The target is UPF0102 protein Spith_1087 from Spirochaetaceae.

Target sequence: MNRRAQGARGEEQAVSYLLAEGYRILERNFTGSAGEVDIIAVRGRTLVFVEVKSWKGFGMSDLEYALSPRKKERIVRTAREFLLRGGFDEERFDIRFDVVFIGRSGEVRHIPAAFDGTEDGTDCSGD

Starting antibody Fv, with heavy and light chains each numbered sequentially: VH: QVQLKESGPDLVQPSQTLSLTCTVSGFSLTKYTVHWVRQPPGKGLEWVGTLHSVGVPFYNSALKSRLSISRDTSKNQVFLKLSSLETEDTAMYYCTRSIEGIFKDHGMDYWGQGTSVTVSS VL: DIQMTQTTSSLSASLGDRVTFSCRASQDVLGFLNWYQQKPDGTVKLLIFYAKNLESGVPSRFSGSGSGTDYSLTIANLEQEDFATYFCQQSLDNPWTFGSGTKLEIK

Here is the predicted structure of the unmutated complex.
Amino acid sequence: MNRRAQGARGEEQAVSYLLAEGYRILERNFTGSAGEVDIIAVRGRTLVFVEVKSWKGFGMSDLEYALSPRKKERIVRTAREFLLRGGFDEERFDIRFDVVFIGRSGEVRHIPAAFDGTEDGTDCSGD
Amino acid sequence: QVQLKESGPDLVQPSQTLSLTCTVSGFSLTKYTVHWVRQPPGKGLEWVGTLHSVGVPFYNSALKSRLSISRDTSKNQVFLKLSSLETEDTAMYYCTRSIEGIFKDHGMDYWGQGTSVTVSS
Amino acid sequence: DIQMTQTTSSLSASLGDRVTFSCRASQDVLGFLNWYQQKPDGTVKLLIFYAKNLESGVPSRFSGSGSGTDYSLTIANLEQEDFATYFCQQSLDNPWTFGSGTKLEIK
């Protein structure tokens, strides 16, 4: 199975889930200098940066370890680039970082606020 | 060239089902979202519904019990079906597109010319 | 539903004038506000997206502004081709809703 095709189908399943939950999709695969964010979405006043992960299906590992501190840092820095480039008024939005897991059969597990945006470049971040 | 063109009957009777087709060219239905918007005579624009590029439809809550939006990506077509027609459904019907991406063109950037539908006896 | 109000149904102005169209939302739309031009033949064109961003190919005499519930479209140096009806539209929440439109008449 082509990894790009597999990842693209998982991302589409995450998009469909978010749309059904009332989110509007602002960007997909936004690339900045620090990294990439898979899905950027909004609902109400909350602006959400979403990482999509495939669920491996090996029983429960602690899901809090799905993202490395380095990956979280790259996501946060990329989100800052998005906000600056888009001219978003950060005073008017609540910023949230989520993970969406997609299972082999299309199961969706959404982890809202999976990590804190204070992890944007320090090794002492509160992940 | 990006184009959208609406087609369907121009005169229908109350209680019948309206079937409209939006034929697109110059872009992929799997990359762009298509919307239906209508304008009753002498009135403003009303969003009818949307078919998102991933294939998920959304409907105006006032119409959703009578409304179905679907597509055939191989034929570059988006379909609108509106059942149990009322005279208030008389309008110009437009299809239009959008894409996700705050740094790309946003909103409904290309519109069809519209097709006029009259619901009367 | 978020209601979009354009209280002025028509405006009259002369060529070369500066005109401003107003649009009010019933609740904060967080800048998710678009402006459209509809020509007399019914053709519709996007002018402004996300409150203030000019769509590609739209002349720089058009500009958008506002935040929260109050938004405006301004045309500087009005030209003959600007004779049209102007609609605002919020794209924050379903259903996406339009204002009733303001017709610009050149006199």

All structures and binding changes here were predicted by computation, and none was checked by measurement.

## Trial 1

Heavy p.Glu100Asp with heavy p.Gly101Arg pushed predicted binding upward. The shorter Asp100 still rested against target Ile25. Arg101 kept glycine's backbone hydrogen bond to target Leu26 and added packing on target Glu27, as did neighbouring heavy Ile102. Fuller coverage of this strand may explain the gain. Both substitutions entered the working design.

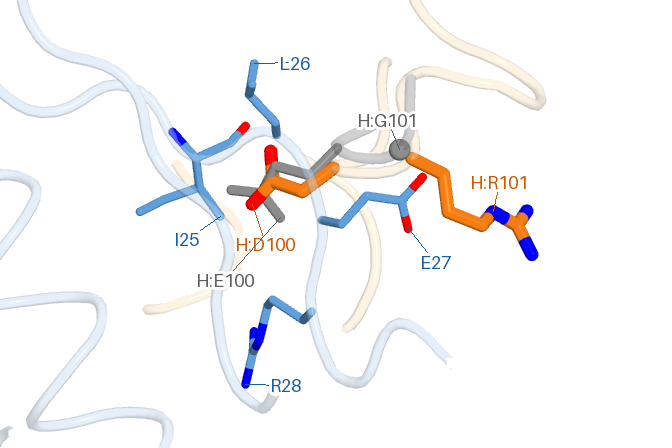
Heavy p.Glu100Asp and p.Gly101Arg near target Ile25, Leu26 and Glu27, with old side chains gray, new ones orange and target residues blue. Dashes in these pictures mark polar contacts in a single prediction; the description keeps to bonds found in a majority of the models.

## Trial 2

Heavy p.Phe103Tyr with light p.Leu92Asp, computed against the working design, was strongly negative for binding. Heavy Phe103 had nestled against target Phe30, Phe82, Arg85 and Gly86, while light Leu92 had grazed target Arg24 and Gly44. Both positions became more polar, but the variant could not be placed reliably, leaving the cause unclear. The pair was dropped.

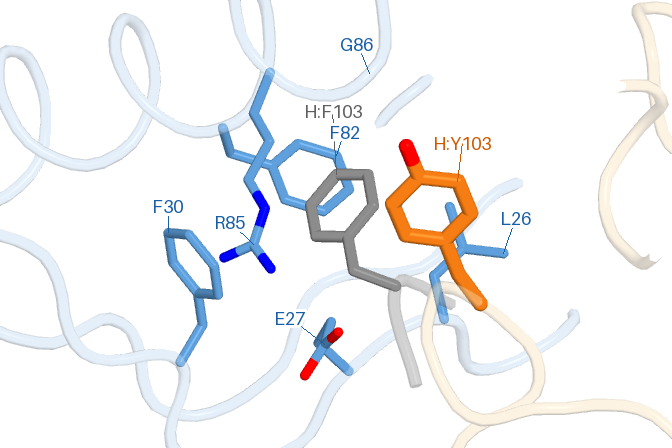
Heavy p.Phe103Tyr, overlaid on the earlier pose, near target Phe30, Phe82, Arg85 and Gly86.

## Trial 3

With light p.Asp28Trp and light p.Asn94Asp, predicted binding deteriorated sharply. Asp28 had formed salt bridges with target Arg45 and Arg92, whereas neutral tryptophan only leaned on Arg92. Position 94, previously without a stable contact, gained a salt bridge to target Arg24, apparently too little compensation. Neither substitution was kept.

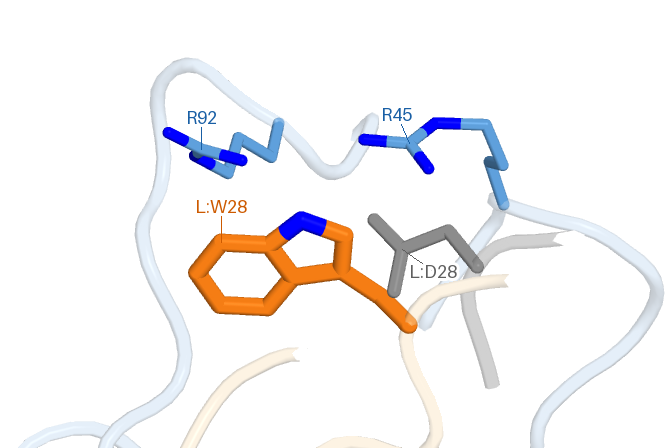
Light p.Asp28Trp beside target Arg45 and Arg92.

## Trial 4

Heavy p.Ile102Lys with light p.Leu92Met left the antibody a weaker predicted binder. Ile102 had hydrogen-bonded through its backbone to target Leu26 and Glu27 and packed against both and Phe82. Lysine merely brushed Glu27. Heavy Arg101 also lost its bond to Leu26 and lay near the like-charged target Arg28.

A charge probably suited this largely hydrophobic spot poorly. New contacts, including light Met92 on target Gly44, did not make up the difference, and the pair was discarded.

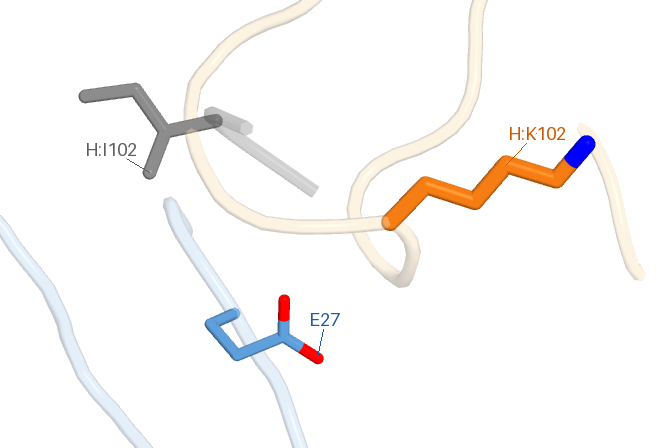
Heavy p.Ile102Lys beside target Glu27, with the old binder overlaid on the new pose.

## Trial 5

Light p.Leu30Lys and light p.Leu92Thr came next, and predicted affinity worsened greatly. Leu30 had lain against target Arg45 and Phe93, and Leu92 at the edge of the interface. No trustworthy pose emerged, so repulsion between lysine and the nearby target arginines remained only a possibility. The working design stood.

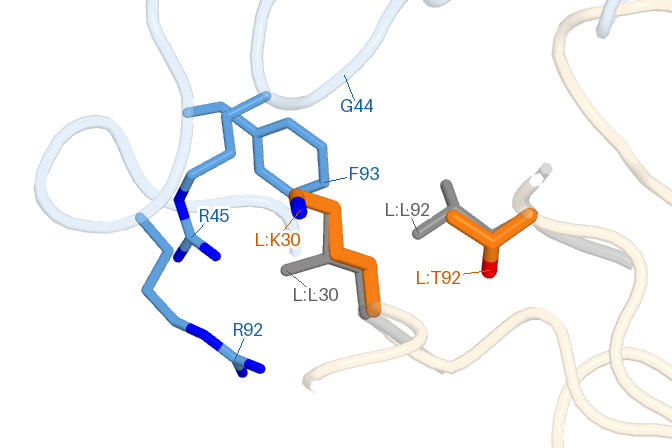
Light p.Leu30Lys and p.Leu92Thr, overlaid on the earlier pose, near target Gly44, Arg45, Arg92 and Phe93.

## Trial 6

In the modelled complex, heavy p.Phe103Tyr with light p.Tyr50Phe was roughly affinity-neutral. Heavy Tyr103 lost target Phe30 but reached Phe88 and hydrogen-bonded to the backbone of Phe82 and Gly86. Light Phe50, lacking a hydroxyl, gave up its own bond to Gly86 while staying on Phe88.

In effect, a hydroxyl moved between chains. The pair was not kept, but tolerance of Tyr103 here cast suspicion on light p.Leu92Asp in trial 2.

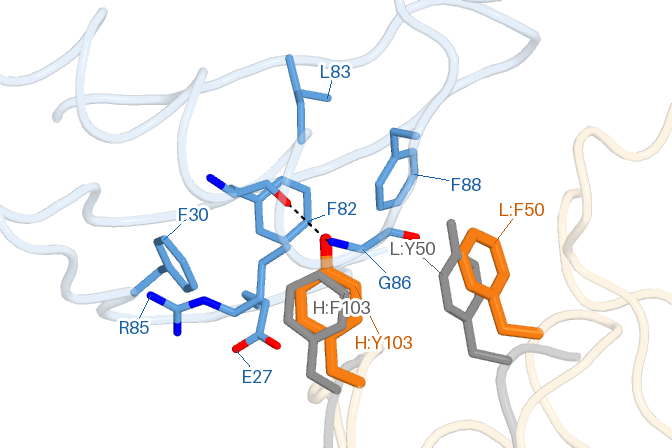
Heavy p.Phe103Tyr and light p.Tyr50Phe around target Phe30, Phe82, Gly86 and Phe88.

## Trial 7

Heavy p.Arg101Ser with light p.Phe32His drove predicted binding steeply downward. Arg101 had lain along target Leu26 and Glu27, and Phe32 against target Leu26 and Phe88. Since glycine had served at heavy 101, polar histidine on a hydrophobic patch seemed the likelier cause, though the pose was too uncertain to tell. Both were dropped.

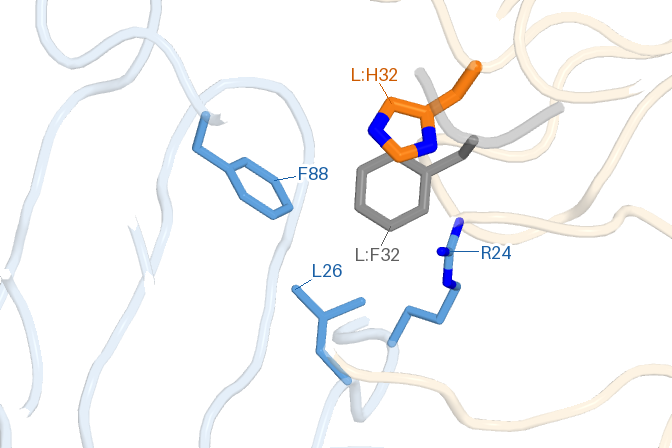
Light p.Phe32His near target Arg24, Leu26 and Phe88.

## Trial 8

Compared with the working design, heavy p.His106Asn plus light p.Ser91Asp was computed to be positive for binding. His106 had made no lasting contact, and Ser91 had only skimmed target Arg24. Now Asn106 hydrogen-bonded to that arginine, while Asp91 packed against it and formed a salt bridge and a backbone hydrogen bond.

Giving the positive side chain complementary partners from both chains plausibly outweighed the packing lost by heavy Phe58 and light Trp96. Both substitutions were carried forward.

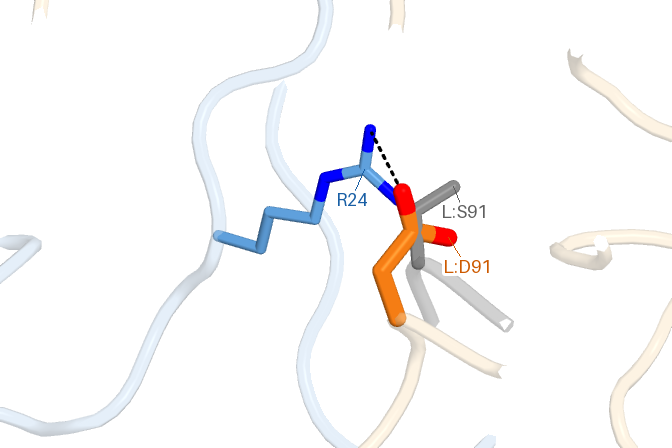
Light p.Ser91Asp beside target Arg24.

## Trial 9

For the variant with heavy p.Thr33Asn and heavy p.Ile102Phe, predicted binding improved. Position 33 had no persistent target contact before or after. Phe102 preserved isoleucine's backbone bonds and its packing on target Leu26 and Phe82, and also covered Glu27 and Phe88. The larger ring probably filled this aromatic corner better, although it was never tested alone. Both joined the working design.

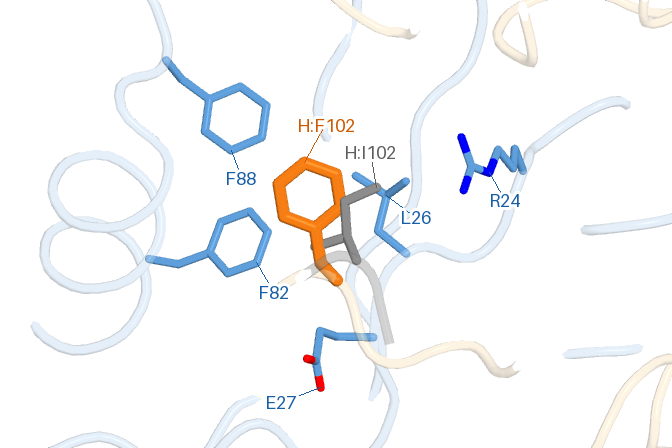
Heavy p.Ile102Phe among target Leu26, Glu27, Phe82 and Phe88.

## Trial 10

Heavy p.Phe103Leu with light p.Asp93Thr left an about equally good binder, by prediction. Leucine retained packing on target Phe30, Phe82 and Arg85 and gained a backbone hydrogen bond to Glu27. It no longer reached target Gly86, and heavy Phe102 slipped off Phe82. Light Thr93 lost only a glancing contact with target Gly44. The working design was unchanged.

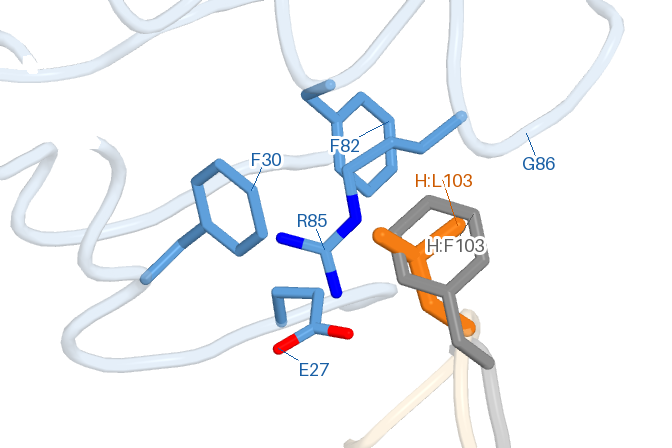
Heavy p.Phe103Leu near target Glu27, Phe30, Phe82 and Arg85.

## Trial 11

Heavy p.Phe103Leu was then paired with light p.Glu55His, and predicted affinity was maintained. Leu103 made the same trade of packing for a backbone bond, while neither residue at light 55 engaged the target steadily. This suggested that an aliphatic side chain could replace the ring at heavy 103. Neither substitution was adopted.

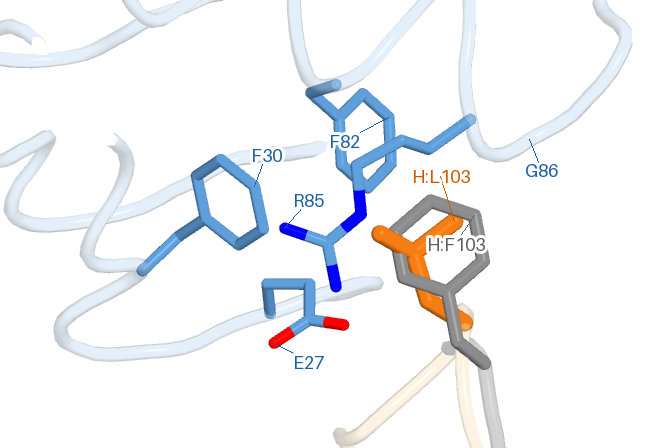
Heavy p.Phe103Leu against target Phe30, Phe82, Arg85 and Gly86.

## Trial 12

Heavy p.Phe103Leu with heavy p.Lys104Glu was an essentially affinity-neutral change in the computed complex. Leu103 behaved as before. Lys104 had no regular partner, and glutamate only grazed target Arg85, forming no salt bridge. The opposite charges were perhaps too loosely associated to matter, and the pair was set aside.

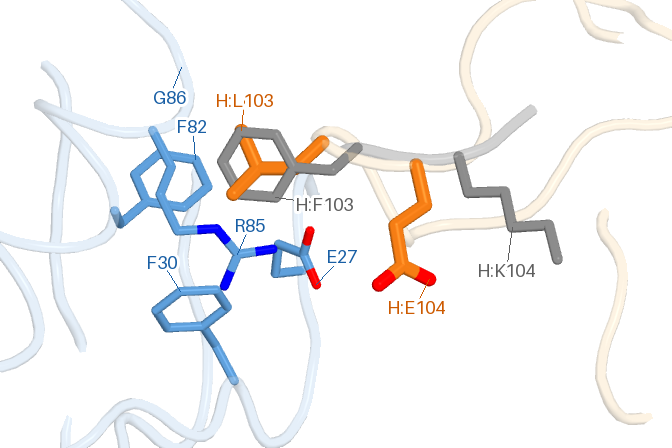
Heavy p.Phe103Leu and p.Lys104Glu near target Phe30, Phe82 and Arg85.

## Trial 13

Light p.Asp28Tyr with light p.Tyr50Lys pushed expected binding far downward. Tyr28 exchanged the salt bridge to target Arg92 for packing on Arg45, echoing trial 3. Lys50 lost tyrosine's contact with target Phe88 and found no replacement. Either loss could have been responsible, and neither substitution was kept.

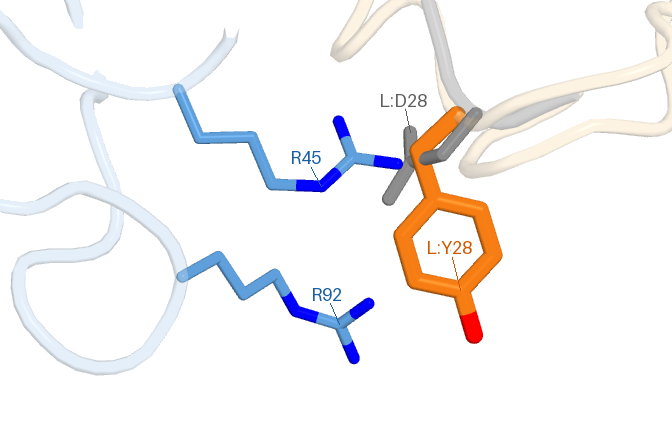
Light p.Asp28Tyr beside target Arg45 and Arg92.

## Trial 14

Light p.Phe32Leu with light p.Leu92Tyr, computed against the working design, was negative for binding. Phe32 had spanned target Leu26, Val42 and Phe93, but leucine reached only Leu26. Tyr92 left Val42 to pack on target Gly44 and hydrogen-bond to its backbone.

Target Arg24 traded heavy Asn106 for heavy Asp100 and light Tyr50, while light Leu30 and Tyr50 lost packing. Thinner hydrophobic coverage probably outweighed the new polar bonds, and the pair was dropped.

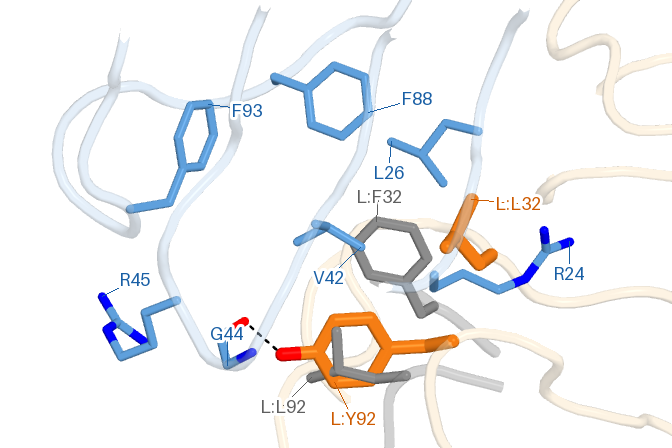
Light p.Phe32Leu and p.Leu92Tyr near target Leu26, Val42, Gly44 and Phe93.

## What the predictions favor

The best design came from trial 9, with a confidently modelled interface and far better predicted binding than the start. It carried heavy p.Thr33Asn, p.Glu100Asp, p.Gly101Arg, p.Ile102Phe and p.His106Asn, plus light p.Ser91Asp.

Final sequence: VH: QVQLKESGPDLVQPSQTLSLTCTVSGFSLTKYNVHWVRQPPGKGLEWVGTLHSVGVPFYNSALKSRLSISRDTSKNQVFLKLSSLETEDTAMYYCTRSIDRFFKDNGMDYWGQGTSVTVSS VL: DIQMTQTTSSLSASLGDRVTFSCRASQDVLGFLNWYQQKPDGTVKLLIFYAKNLESGVPSRFSGSGSGTDYSLTIANLEQEDFATYFCQQDLDNPWTFGSGTKLEIK

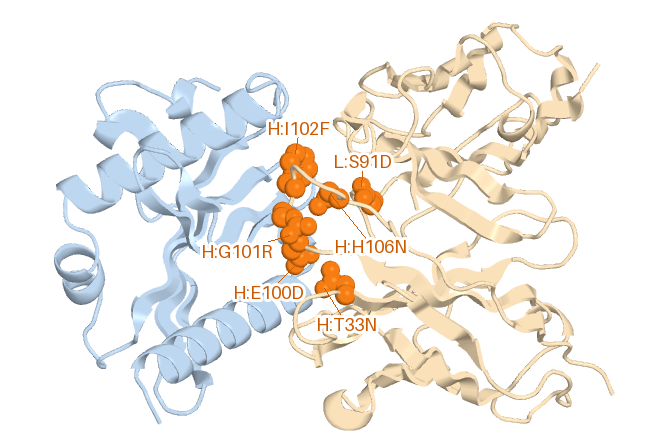
The whole final complex, with the target pale blue, the binder pale orange and side chains differing from the start as orange spheres.

Every trial paired two substitutions, so individual preferences remained inferences. The predictions favored backbone bonds from heavy Arg101 and Phe102 to the target's Leu26–Glu27 strand, with a large hydrophobic side chain at heavy 102 against target Phe82 and Phe88. Heavy 103 accepted phenylalanine, leucine or, alongside light Phe50, tyrosine. Heavy His52, Val54, Val56 and Phe58, never varied, covered the target helix from Glu12 to Leu19.

The target's arginines were best met by acidic or polar partners: light Asp91 and heavy Asn106 for Arg24, and light Asp28 for Arg92. The neighbouring hydrophobic surface suited light Leu30, Phe32, Leu92 and an aromatic ring at light 50.

The predictions argued against lysine at heavy 102, light 30 or light 50, aromatics in place of light Asp28, and replacement of light Phe32 or Leu92.